Client: A loop histidine, flanked by an aspartate and an arginine, marks a site on cutB, the medium chain of Sulfolobus acidocaldarius glyceraldehyde dehydrogenase.

The target: MYPPEFSYVRAESLQEALKFLEGNDNTRPLAGGQSLIPMLKLRVLSPDYILDINRLNELNYVKTSLNGVSIGALTRYHDILSNDIVKSKVPLMHHATRTIGDMQVRNMGTIGGAISNADPASDMPVVLTALNATIILSSASGSRSVKALDFFKGPFTTDTNKGELVTQIEVPVLDGYKTVYKKVVRRAGDYALASVALAIKLKGNEIEDIKLAYGGVHDKPFRAMEVEKNVIGKKLNDDLVKDIASKVSSQINPPSDHRGSSWYRREVVKVLTMKAFKEVA

The starting nanobody: QVQLVESGGGVVQPGRSLRLSCAASGFTFSDYYMGWYRQAPGKQRELVAYIYGSSGSTYYADSVKGRFTISRDNSKNTMYLQMNSLKPEDTAVYYCARGDWSEFDYFDYWGQGTQVTVSS

This is the structural model for those sequences.
């Protein structure tokens, strides 16, 4: 297989990057040490340009905001993992980041790169879907906001329009929630066979609010919204968790591949669900 | 045994349409995403489109977006590629492929291919 022919361009500012994207069709942004364009996308897409945005330090930050935590799209995984604001205010994201690859992957990968790639088995899209985070898309003509529930459209497919770049993620702070992220992998460093992100707020043993999302088991991150609504106000117990696990397992659309069958992934989801609830109970 | 058999190729004039079919056997078809690749003479194989199992999510290469439509009929274990407004640059051997994510390829089984030639 021959590599695609493309021109490499480096942007020195966000304004340069956005003007380049506006003026040059068929351009793919490169963020982090991991390509935003995995081998499949390079074989599917024959970009004329790879636009390296790694020098846009203005997109590398974590700070508090009125509505939560603002994270620049070029913030690296290792910076997210070590960040005190994320650790204290968004522990779900902190825990998920600990599960991502080895140190080399964490040092080179970015949150913006991960969500722009939108691999169905990726960890960060699941977290953002559970939290229904706000994703900021910037273009030369302005910016817009998209909720995570509307951003991920299918395998490797997002709500990004021509000329747009993910520049910021806004994550809500979930005071009073217990959170857990769990996944099953075939071998360390692999993408998940299945993963679960749970955030739950309890009043006594009664469910006051719940956010429940799954990865690797649908064409995009699956938010179990019907299950969430149906359990508000109920007492958390083993029978309810078993019903939740069964209901979610029936609602997902897991693939079969060399890592595991569709049937196996449904069974893994049941077990992961029960383990996640046990940890927060 | 996994088998993928393409059909529907041929010679057509620019601006015309063709519909390719891929008959699949030897696996639970609805569990797998499926794709169409093409290879023009002297060029590398490129992915044209793919379709996810029961959800029906689709992807199209930019060169065919708006002109080609991928679909599947899980009851007949068949995938289709409707190719409208054909151009000479669409001339290629078209391959059906079964999806499997790996570090080297996202597809693990391939058909023998069907020739599409767009010329006057």
């Amino acid at each position: 297989m021959y590599p695609p022919e493309f021109s490499y361009v480096r942007a020195e500012s966000l304004q340069e990057a956005l003007k380049f994207l506006e003026g040059n069709d068929n351009t793919r942004p490169l963020a982090g040490g991991q390509s935003l364009i995995p081998m499949l996308k390079l074989r599917v897409l024959s970009p004329d340009y790879i636009l390296d945005i790694n020098r846009l330090n203005e997109l590398n930050y974590v700070k508090t905001s009125l509505n939560g935590v603002s994270i620049g799209a070029l913030t690296r995984y290792h910076d997210i993992l070590s960040n005190d604001i994320v650790k204290s205010k968004v522990p779900l994201m902190h825990h998920a980041t600990r599960t991502i690859g080895d140190m080399q992957v964490r040092n080179m990968g970015t949150i913006g790169g991960a969500i722009s790639n939108a691999d169905p088995a990726s960890d960060m899209p699941v977290v953002l879907t559970a939290l229904n985070a706000t994703i900021i898309l910037s273009s030369a003509s302005g910016s817009r906001s998209v909720k995570a529930l509307d951003f991920f459209k299918g395998p490797f497919t997002t709500d990004t329009n021509k000329g747009e770049l993910v520049t910021q993620i806004e994550v809500p702070v979930l005071d009073g929630y217990k959170t857990v992220y769990k996944k099953v992998v075939r071998r360390a460093g692999d993408y998940a066979l299945a993963s679960v992100a749970l955030a739950i707020k309890l009043k006594g043993n009664e469910i006051e609010d719940i956010k429940l999302a799954y990865g690797g088991v649908h064409d995009k991150p699956f938010r179990a919204m019907e299950v969430e609504k149906n359990v508000i106000g109920k007492k958390l117990n083993d029978d309810l968790v078993k019903d939740i696990a069964s209901k979610v397992s029936s609602q997902i659309n897991p693939p079969s591949d060399h890592r595991g069958s569709s049937w196996y992934r449904r069974e893994v989801v049941k077990v992961l669900t029960m383990k996640a609830f046990k940890e927060v109970a | 045994q996994v088998q993928l058999v393409e059909s529907g190729g041929g010679v057509v004039q620019p601006g015309r349409s063709l519909r390719l079919s891929c008959a699949a056997s030897g696996f639970t078809f609805s569990d797998y995403y499926m794709g169409w690749y093409r290879q023009a003479p002297g060029k590398q194989r490129e992915l044209v489109a793919y379709i996810y199992g029961s959800s029906g999510s689709t992807y199209y290469a930019d060169s065919v977006k708006g002109r080609f439509t991928i679909s599947r009929d899980n009851s007949k274990n068949t995938m289709y590629l409707q190719m409208n407004s054909l151009k000479p640059e669409d001339t290629a051997v078209y391959y059906c492929a079964r999806g499997d994510w790996s570090e080297f390829d996202y597809f693990d089984y391939w058909g023998q291919g069907t020739q599409v030639t767009v010329s006057s």

Consultant: None of these binders has been made or tested, so structures and outcomes are all predictions. Numbering is sequential, not by an antibody scheme. Mutations are always in the nanobody, applied to the best design so far, the parent.

Client: What about tryptophan 101 to tyrosine, glutamate 103 to leucine and phenylalanine 104 to proline, in CDR3?

Consultant: The start has no reliable placement on the target, so its contacts are unknown. Predicted binding hardly changes, placement remains uncertain, and the parent stays.

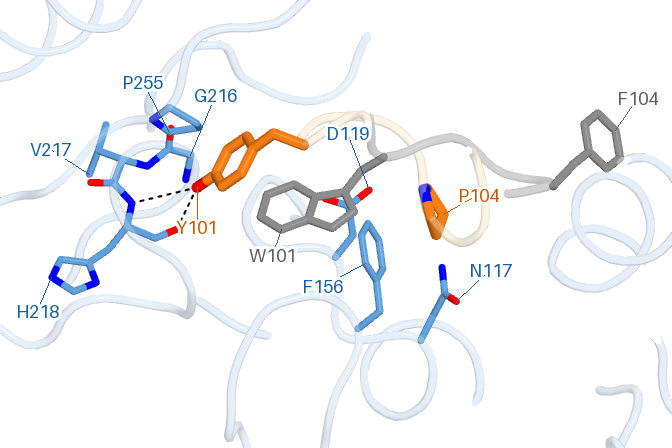
Tryptophan 101 to tyrosine and phenylalanine 104 to proline, old side chains gray, new orange, with target residues including Phe156 and His218 blue. In every panel, a dashed line is a polar contact in that particular model; only those that persist from model to model count as bonds in the text.

Client: And tyrosine 52 to lysine and serine 55 to threonine in CDR2, with tryptophan 101 to lysine?

Consultant: This underperforms the start in silico. Neither docks convincingly, so contacts cannot explain why.

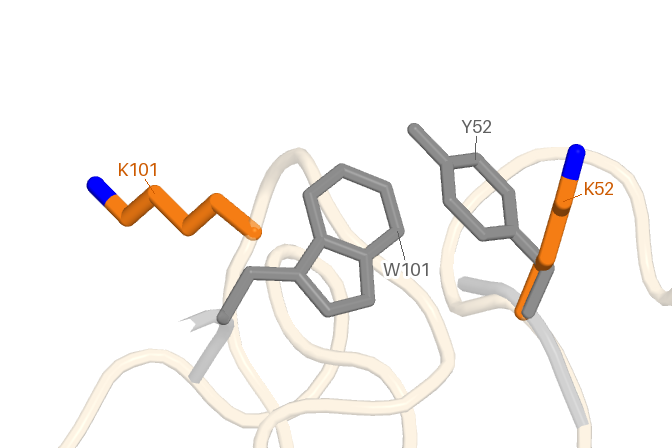
Tryptophan 101 to lysine and tyrosine 52 to lysine, with the binders overlaid.

Client: Aspartate 31 to glutamine in CDR1, serine 54 to asparagine and tyrosine 106 to isoleucine?

Consultant: The calculation disfavors them, again without a dependable interface to interpret. The start remains the parent.

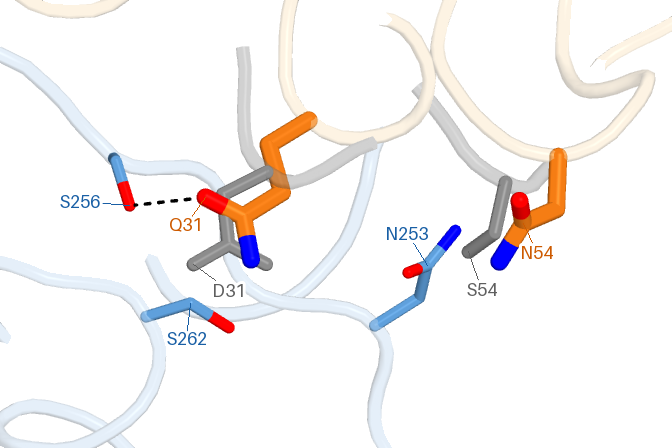
Aspartate 31 to glutamine and serine 54 to asparagine, with target Asn253, Ser256 and Ser262.

Client: Suppose tyrosine 50 to tryptophan, in CDR2, joins glutamate 103 to leucine and phenylalanine 104 to proline?

Consultant: That is predicted to strengthen binding and becomes the parent. A defined pose appears: Trp50 rests on target Pro155, Leu103 meets target His258, and Pro104 grazes target Pro38 and Leu42. The broad indole plausibly suits proline's nonpolar ring. However, the earlier design with Leu103 and Pro104 also changed position 101, so Trp50's share is uncertain.

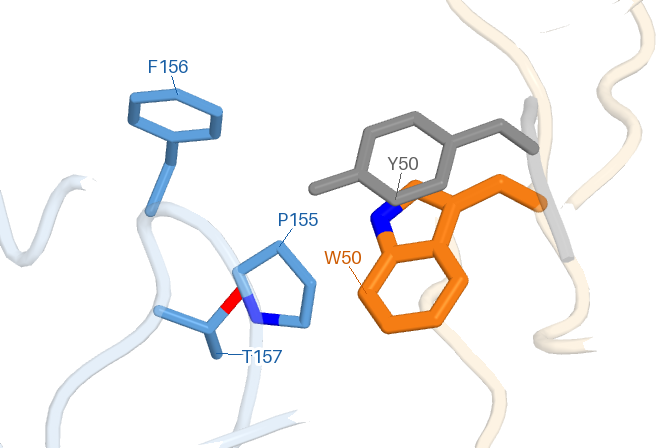
Tyrosine 50 to tryptophan, with target Pro155, Phe156 and Thr157.

Client: What of tryptophan 50 to tyrosine with tyrosine 106 to tryptophan?

Consultant: Trp50 covers target Pro155, while Tyr106 lies against target Leu42 and Phe156. The calculation finds little difference, so the parent stands. Tyr50 hydrogen-bonds to the target's Pro155 backbone, and Trp106 reaches target Lys41, Val44 and Phe156. The two may be neutral or may cancel.

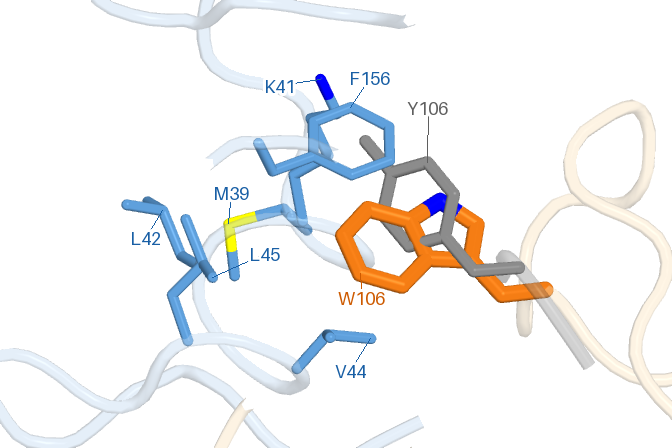
Tyrosine 106 to tryptophan, with target Lys41, Val44 and Phe156.

Client: Tyrosine 32 to lysine and serine 102 to tyrosine?

Consultant: Tyr32 touches target Ser256; Ser102 hydrogen-bonds to target His258 and leans on Arg259 beside it. The pair is predicted to weaken binding greatly and is dropped. No clear pose survives, perhaps because tyrosine is too bulky at 102, or because lysine cannot replace the ring at 32.

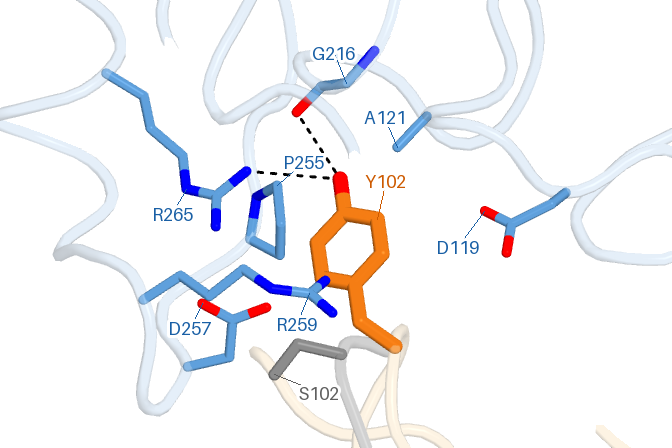
Serine 102 to tyrosine, with target Asp257 and Arg259.

Client: Within CDR2, how do glycine 53 to proline, serine 55 to glycine and serine 57 to asparagine fare?

Consultant: Gly53 has no lasting contact, and both serines hydrogen-bond to target Asp219. The design probably underperforms in silico and is set aside. Pro53 meets target Pro255 and Asn57 keeps its bond, but Gly55 has no hydroxyl to offer. No single culprit is evident.

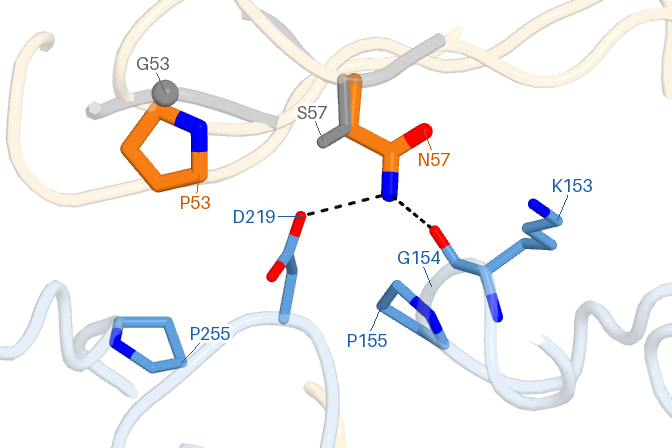
Serine 57 to asparagine and glycine 53 to proline, with target Asp219 and Pro255.

Client: And glycine 53 to proline and serine 55 to glycine with tyrosine 33 to histidine?

Consultant: Tyr33 has no consistent partner. Predicted binding is about level, leaving the parent in place. His33 finds no partner either, Pro53 again meets target Pro255, and the binder's Tyr52 bonds to the backbone of target His218 and Asp219. The comparison tentatively implicates Asn57 in the previous result.

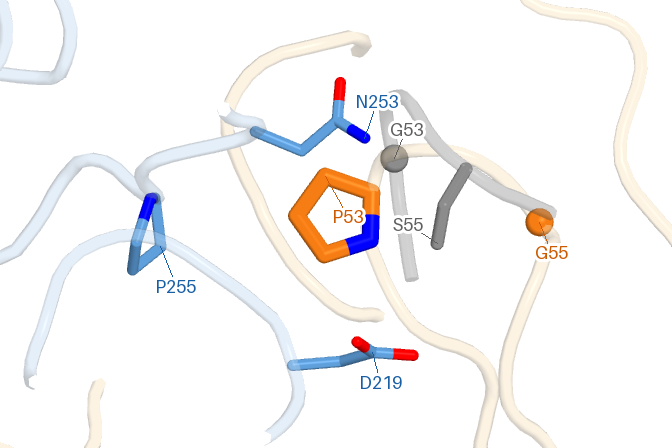
Glycine 53 to proline and serine 55 to glycine, with target Asp219, Asn253 and Pro255.

Client: How about tyrosine 33 to tryptophan, glycine 53 to proline and tryptophan 101 to phenylalanine?

Consultant: Of these, only Trp101 engages the target, at Pro120, Pro155, His218, Asp219 and Pro255. The calculation favors this design, making it the parent. Phe101 sits against target Pro120, Pro155 and Phe156, a nonpolar patch suited to a plain ring. Pro53 touches target Pro255 and bonds through its backbone to target Asn253, while Trp33 makes no steady contact. Proline may also stiffen CDR2, but the contributions cannot be separated.

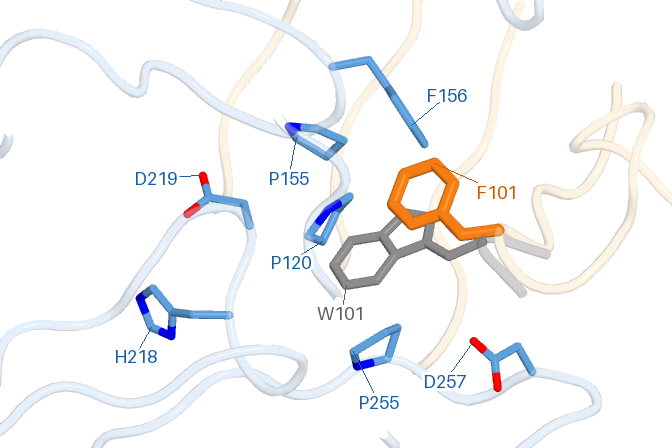
Tryptophan 101 to phenylalanine, with target Pro120, Pro155 and Phe156.

Client: Serine 55 to glycine with tyrosine 106 to tryptophan?

Consultant: Ser55 now only brushes target Asn253, and Tyr106 contacts target Phe156. The pair slightly outperforms the parent in silico and is carried forward. Trp106 spans target Met39, Val44 and Phe156 as the pose shifts, and the binder's Pro53 loses its hydrogen bond. Wider hydrophobic coverage may narrowly outweigh such losses.

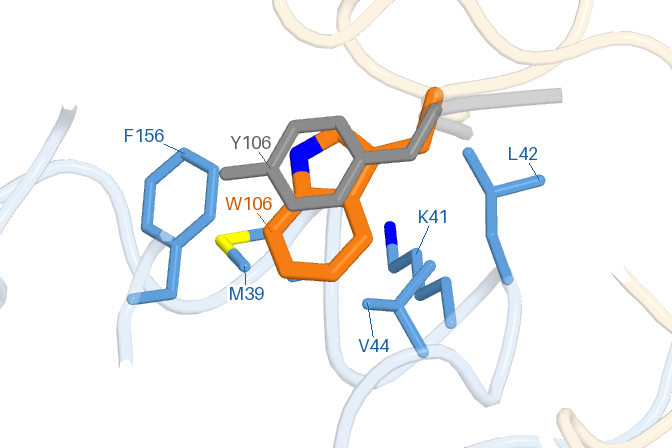
Tyrosine 106 to tryptophan, with target Met39, Val44 and Phe156.

Client: Tryptophan 33 to tyrosine and tyrosine 109 to proline?

Consultant: Neither old residue holds a target contact. The calculation is indifferent, so the parent stays. Tyr33 reaches target Pro155 and Pro255, while Pro109 remains unengaged. Added contact need not improve a prediction.

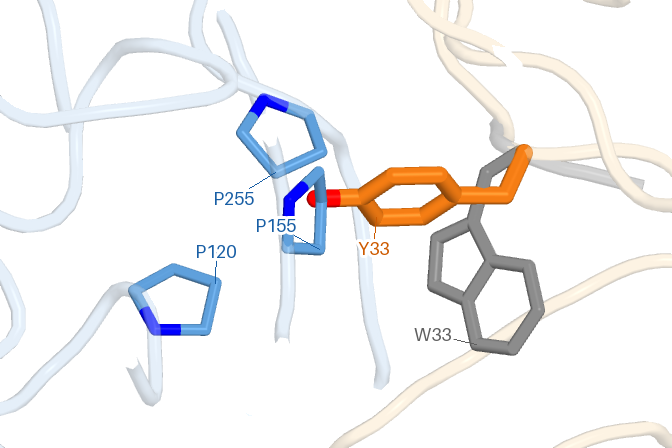
Tryptophan 33 to tyrosine, with target Pro120, Pro155 and Pro255.

Client: What if tryptophan 33 to tyrosine comes with serine 54 to lysine and glycine 55 to serine?

Consultant: Only Ser54 touches the target, lightly, at Asn253. Predicted binding is essentially unchanged, and nothing is kept. Ser55 regains its bond to target Asp219; Lys54 lies along target Asn253 but near target Arg266, where repulsion might offset any gain.

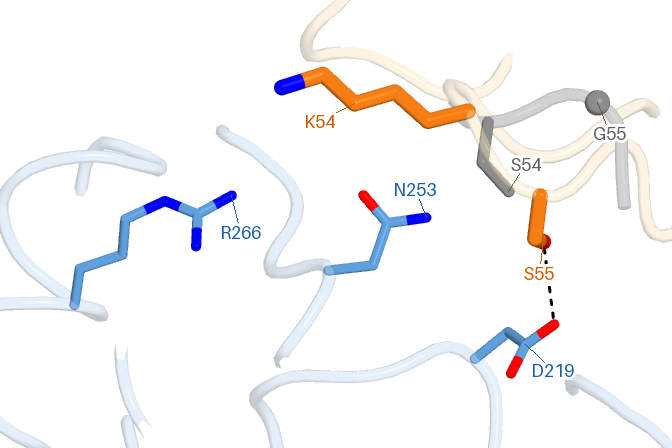
Serine 54 to lysine and glycine 55 to serine, with target Asp219, Asn253 and Arg266.

Client: And serine 54 to lysine with serine 102 to threonine?

Consultant: Ser54 skims target Asn253, and Ser102 engages target His258 and Arg259. This combination is favored by the calculation and becomes the parent. Thr102 gives up the histidine bond and nestles against target Asp257 and Arg259, while Lys54 again nears target Arg266. The binder's Pro53 and Ser57 gain backbone bonds to target Asn253 and Asp219, respectively, so better seating of CDR2 may be responsible.

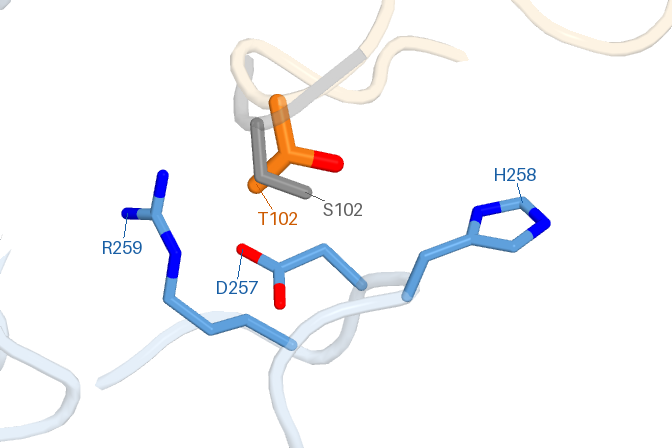
Serine 102 to threonine, with target Asp257, His258 and Arg259.

Client: What does lysine 54 to arginine do alone?

Consultant: Lys54 sits near target Arg266 without hydrogen bonds. The mutation is predicted to strengthen binding and is adopted. Arg54 bonds to target Asn253, Ser262 and the Pro254 backbone. Since the charge is unchanged, the gain likely comes from the guanidinium group, whose spread of donors can bridge several acceptors despite the positive neighbor.

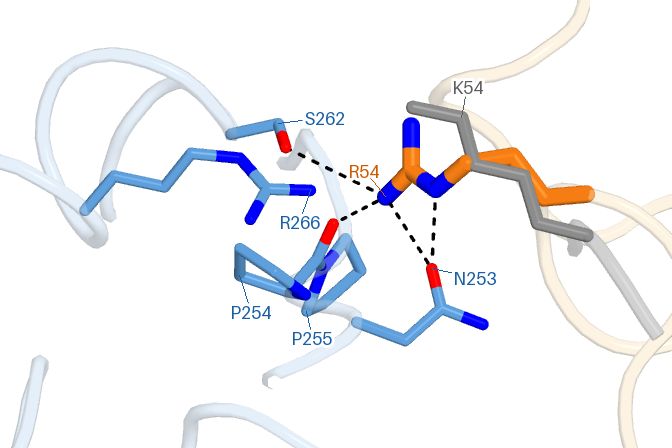
Lysine 54 to arginine, with target Asn253, Pro254, Ser262 and Arg266.

Client: Tryptophan 33 to tyrosine, threonine 102 to serine and leucine 103 to phenylalanine?

Consultant: Trp33 is unengaged, Thr102 rests on target Arg259, and Leu103 on target His258. The design underperforms in silico and is discarded. Ser102 and Phe103 both contact that histidine, but the binder's Asp108 loses it. The larger ring may disturb the fit there.

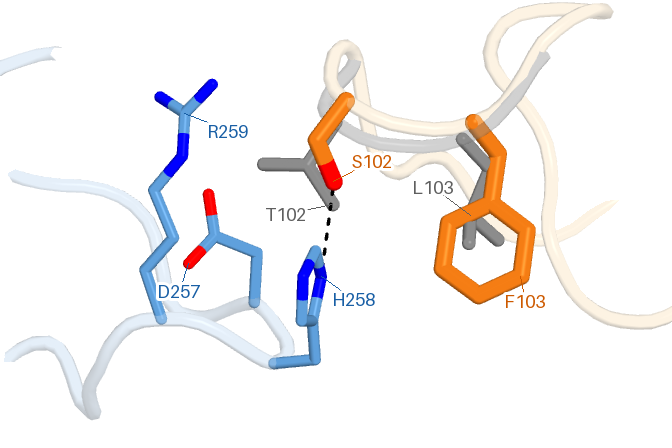
Threonine 102 to serine and leucine 103 to phenylalanine, with target His258 and Arg259.

Client: Consider tryptophan 33 to tyrosine, arginine 54 to serine and threonine 102 to asparagine.

Consultant: These replace Arg54's bonding network and Thr102's contact with target Arg259. The calculation strongly disfavors them, so the parent holds. Ser54 bonds only to target Asn253, while Asn102 bonds to target Asp257 and Arg259. Losing arginine's reach probably matters, though the binder also loses Pro53's bond and Asp108's histidine contact.

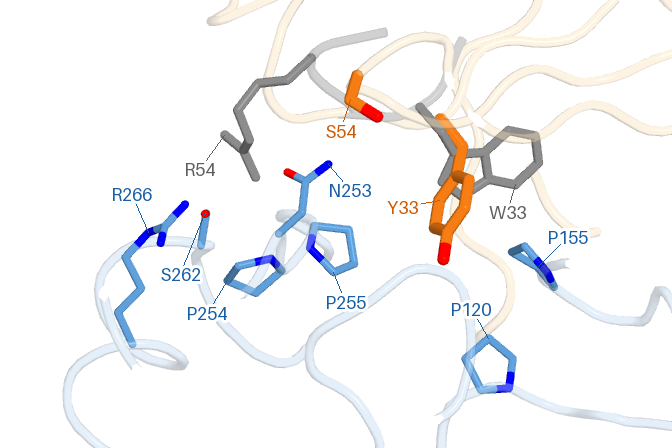
Arginine 54 to serine and tryptophan 33 to tyrosine, with target Pro155, Asn253 and Ser262.

Client: Aspartate 31 to glutamine, aspartate 100 to alanine and tryptophan 106 to isoleucine?

Consultant: Asp31 hydrogen-bonds to target Ser256, Asp100 to target His258, and Trp106 covers target Lys41, Val44 and Phe156. Binding is predicted to weaken sharply, and the design is rejected. Its placement becomes unreliable, plausibly because polar anchors and a broad hydrophobic contact vanish together.

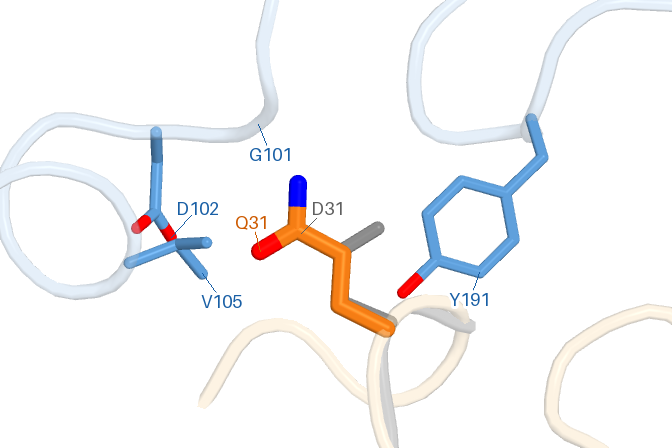
Aspartate 31 to glutamine, binders overlaid, with target Asp102, Val105 and Tyr191.

Client: What about tyrosine 59 to leucine, proline 104 to phenylalanine and aspartate 105 to lysine?

Consultant: Tyr59 grazes target Leu45, Pro104 meets target Leu40, and Asp105 forms a salt bridge with target Arg43. This set is disfavored by the calculation and left behind. Leu59 reaches target Val44, Phe104's backbone bonds to target Lys41, and the shifted pose takes the binder's Trp50, Tyr52 and Phe101 off target Pro155. Breaking the salt bridge or losing proline's rigidity could be the cause.

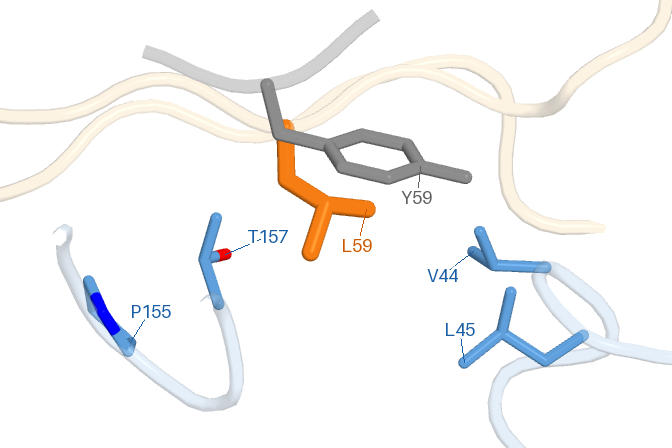
Tyrosine 59 to leucine, with target Val44 and Leu45.

Client: Tryptophan 33 to phenylalanine and threonine 102 to serine?

Consultant: Trp33 lacks a partner, and Thr102 touches target Arg259. The design roughly matches the parent in silico and is not adopted. Phe33 stays unengaged and Ser102 keeps the contact, suggesting that threonine's methyl is dispensable and that Phe103 is the likelier liability in the earlier design.

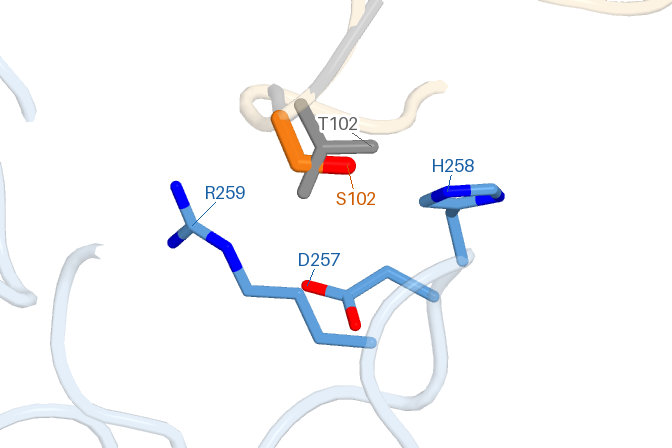
Threonine 102 to serine, with target Asp257, His258 and Arg259.

Client: Which design is best overall?

Consultant: The one that introduces Arg54, which far outperforms the start in silico and has a confidently modelled interface: QVQLVESGGGVVQPGRSLRLSCAASGFTFSDYWMGWYRQAPGKQRELVAWIYPRGGSTYYADSVKGRFTISRDNSKNTMYLQMNSLKPEDTAVYYCARGDFTLPDWFDYWGQGTQVTVSS

It carries Trp33, Trp50, Pro53, Arg54, Gly55, Phe101, Thr102, Leu103, Pro104 and Trp106.

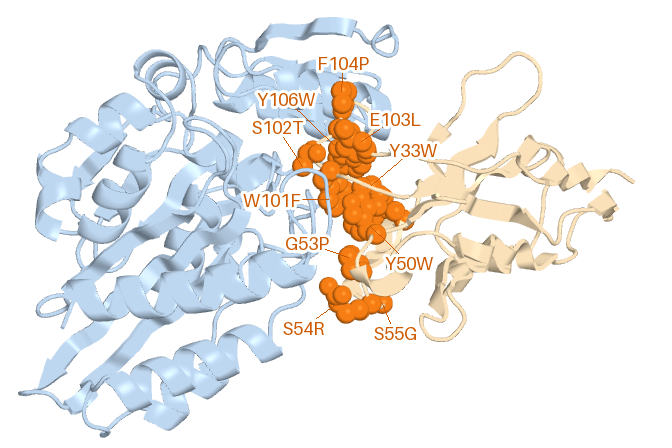
The whole complex, target pale blue and binder pale orange, with side chains differing from the start as orange spheres.

Client: What does this target want from a binder?

Consultant: The predictions favor aromatics over its nonpolar surface: Trp50, Tyr52 and Phe101 around target Pro155, and Trp106 between target Val44 and Phe156. Along the target loop from Asn253 to Arg259, they favor hydrogen bonds from Asp31, Arg54 and Asp100, with packing from Pro53, Leu103 and a small serine or threonine at 102. Pro104 and Asp105 complement the target helix at Leu40 and Arg43. Only Arg54's benefit is isolated, and position 33 appears tolerant of different rings. Judging from combined mutations, the predictions argue against bulky rings at 102 to 104, a positive charge at 105, and stripping away the aspartate anchors or Arg54.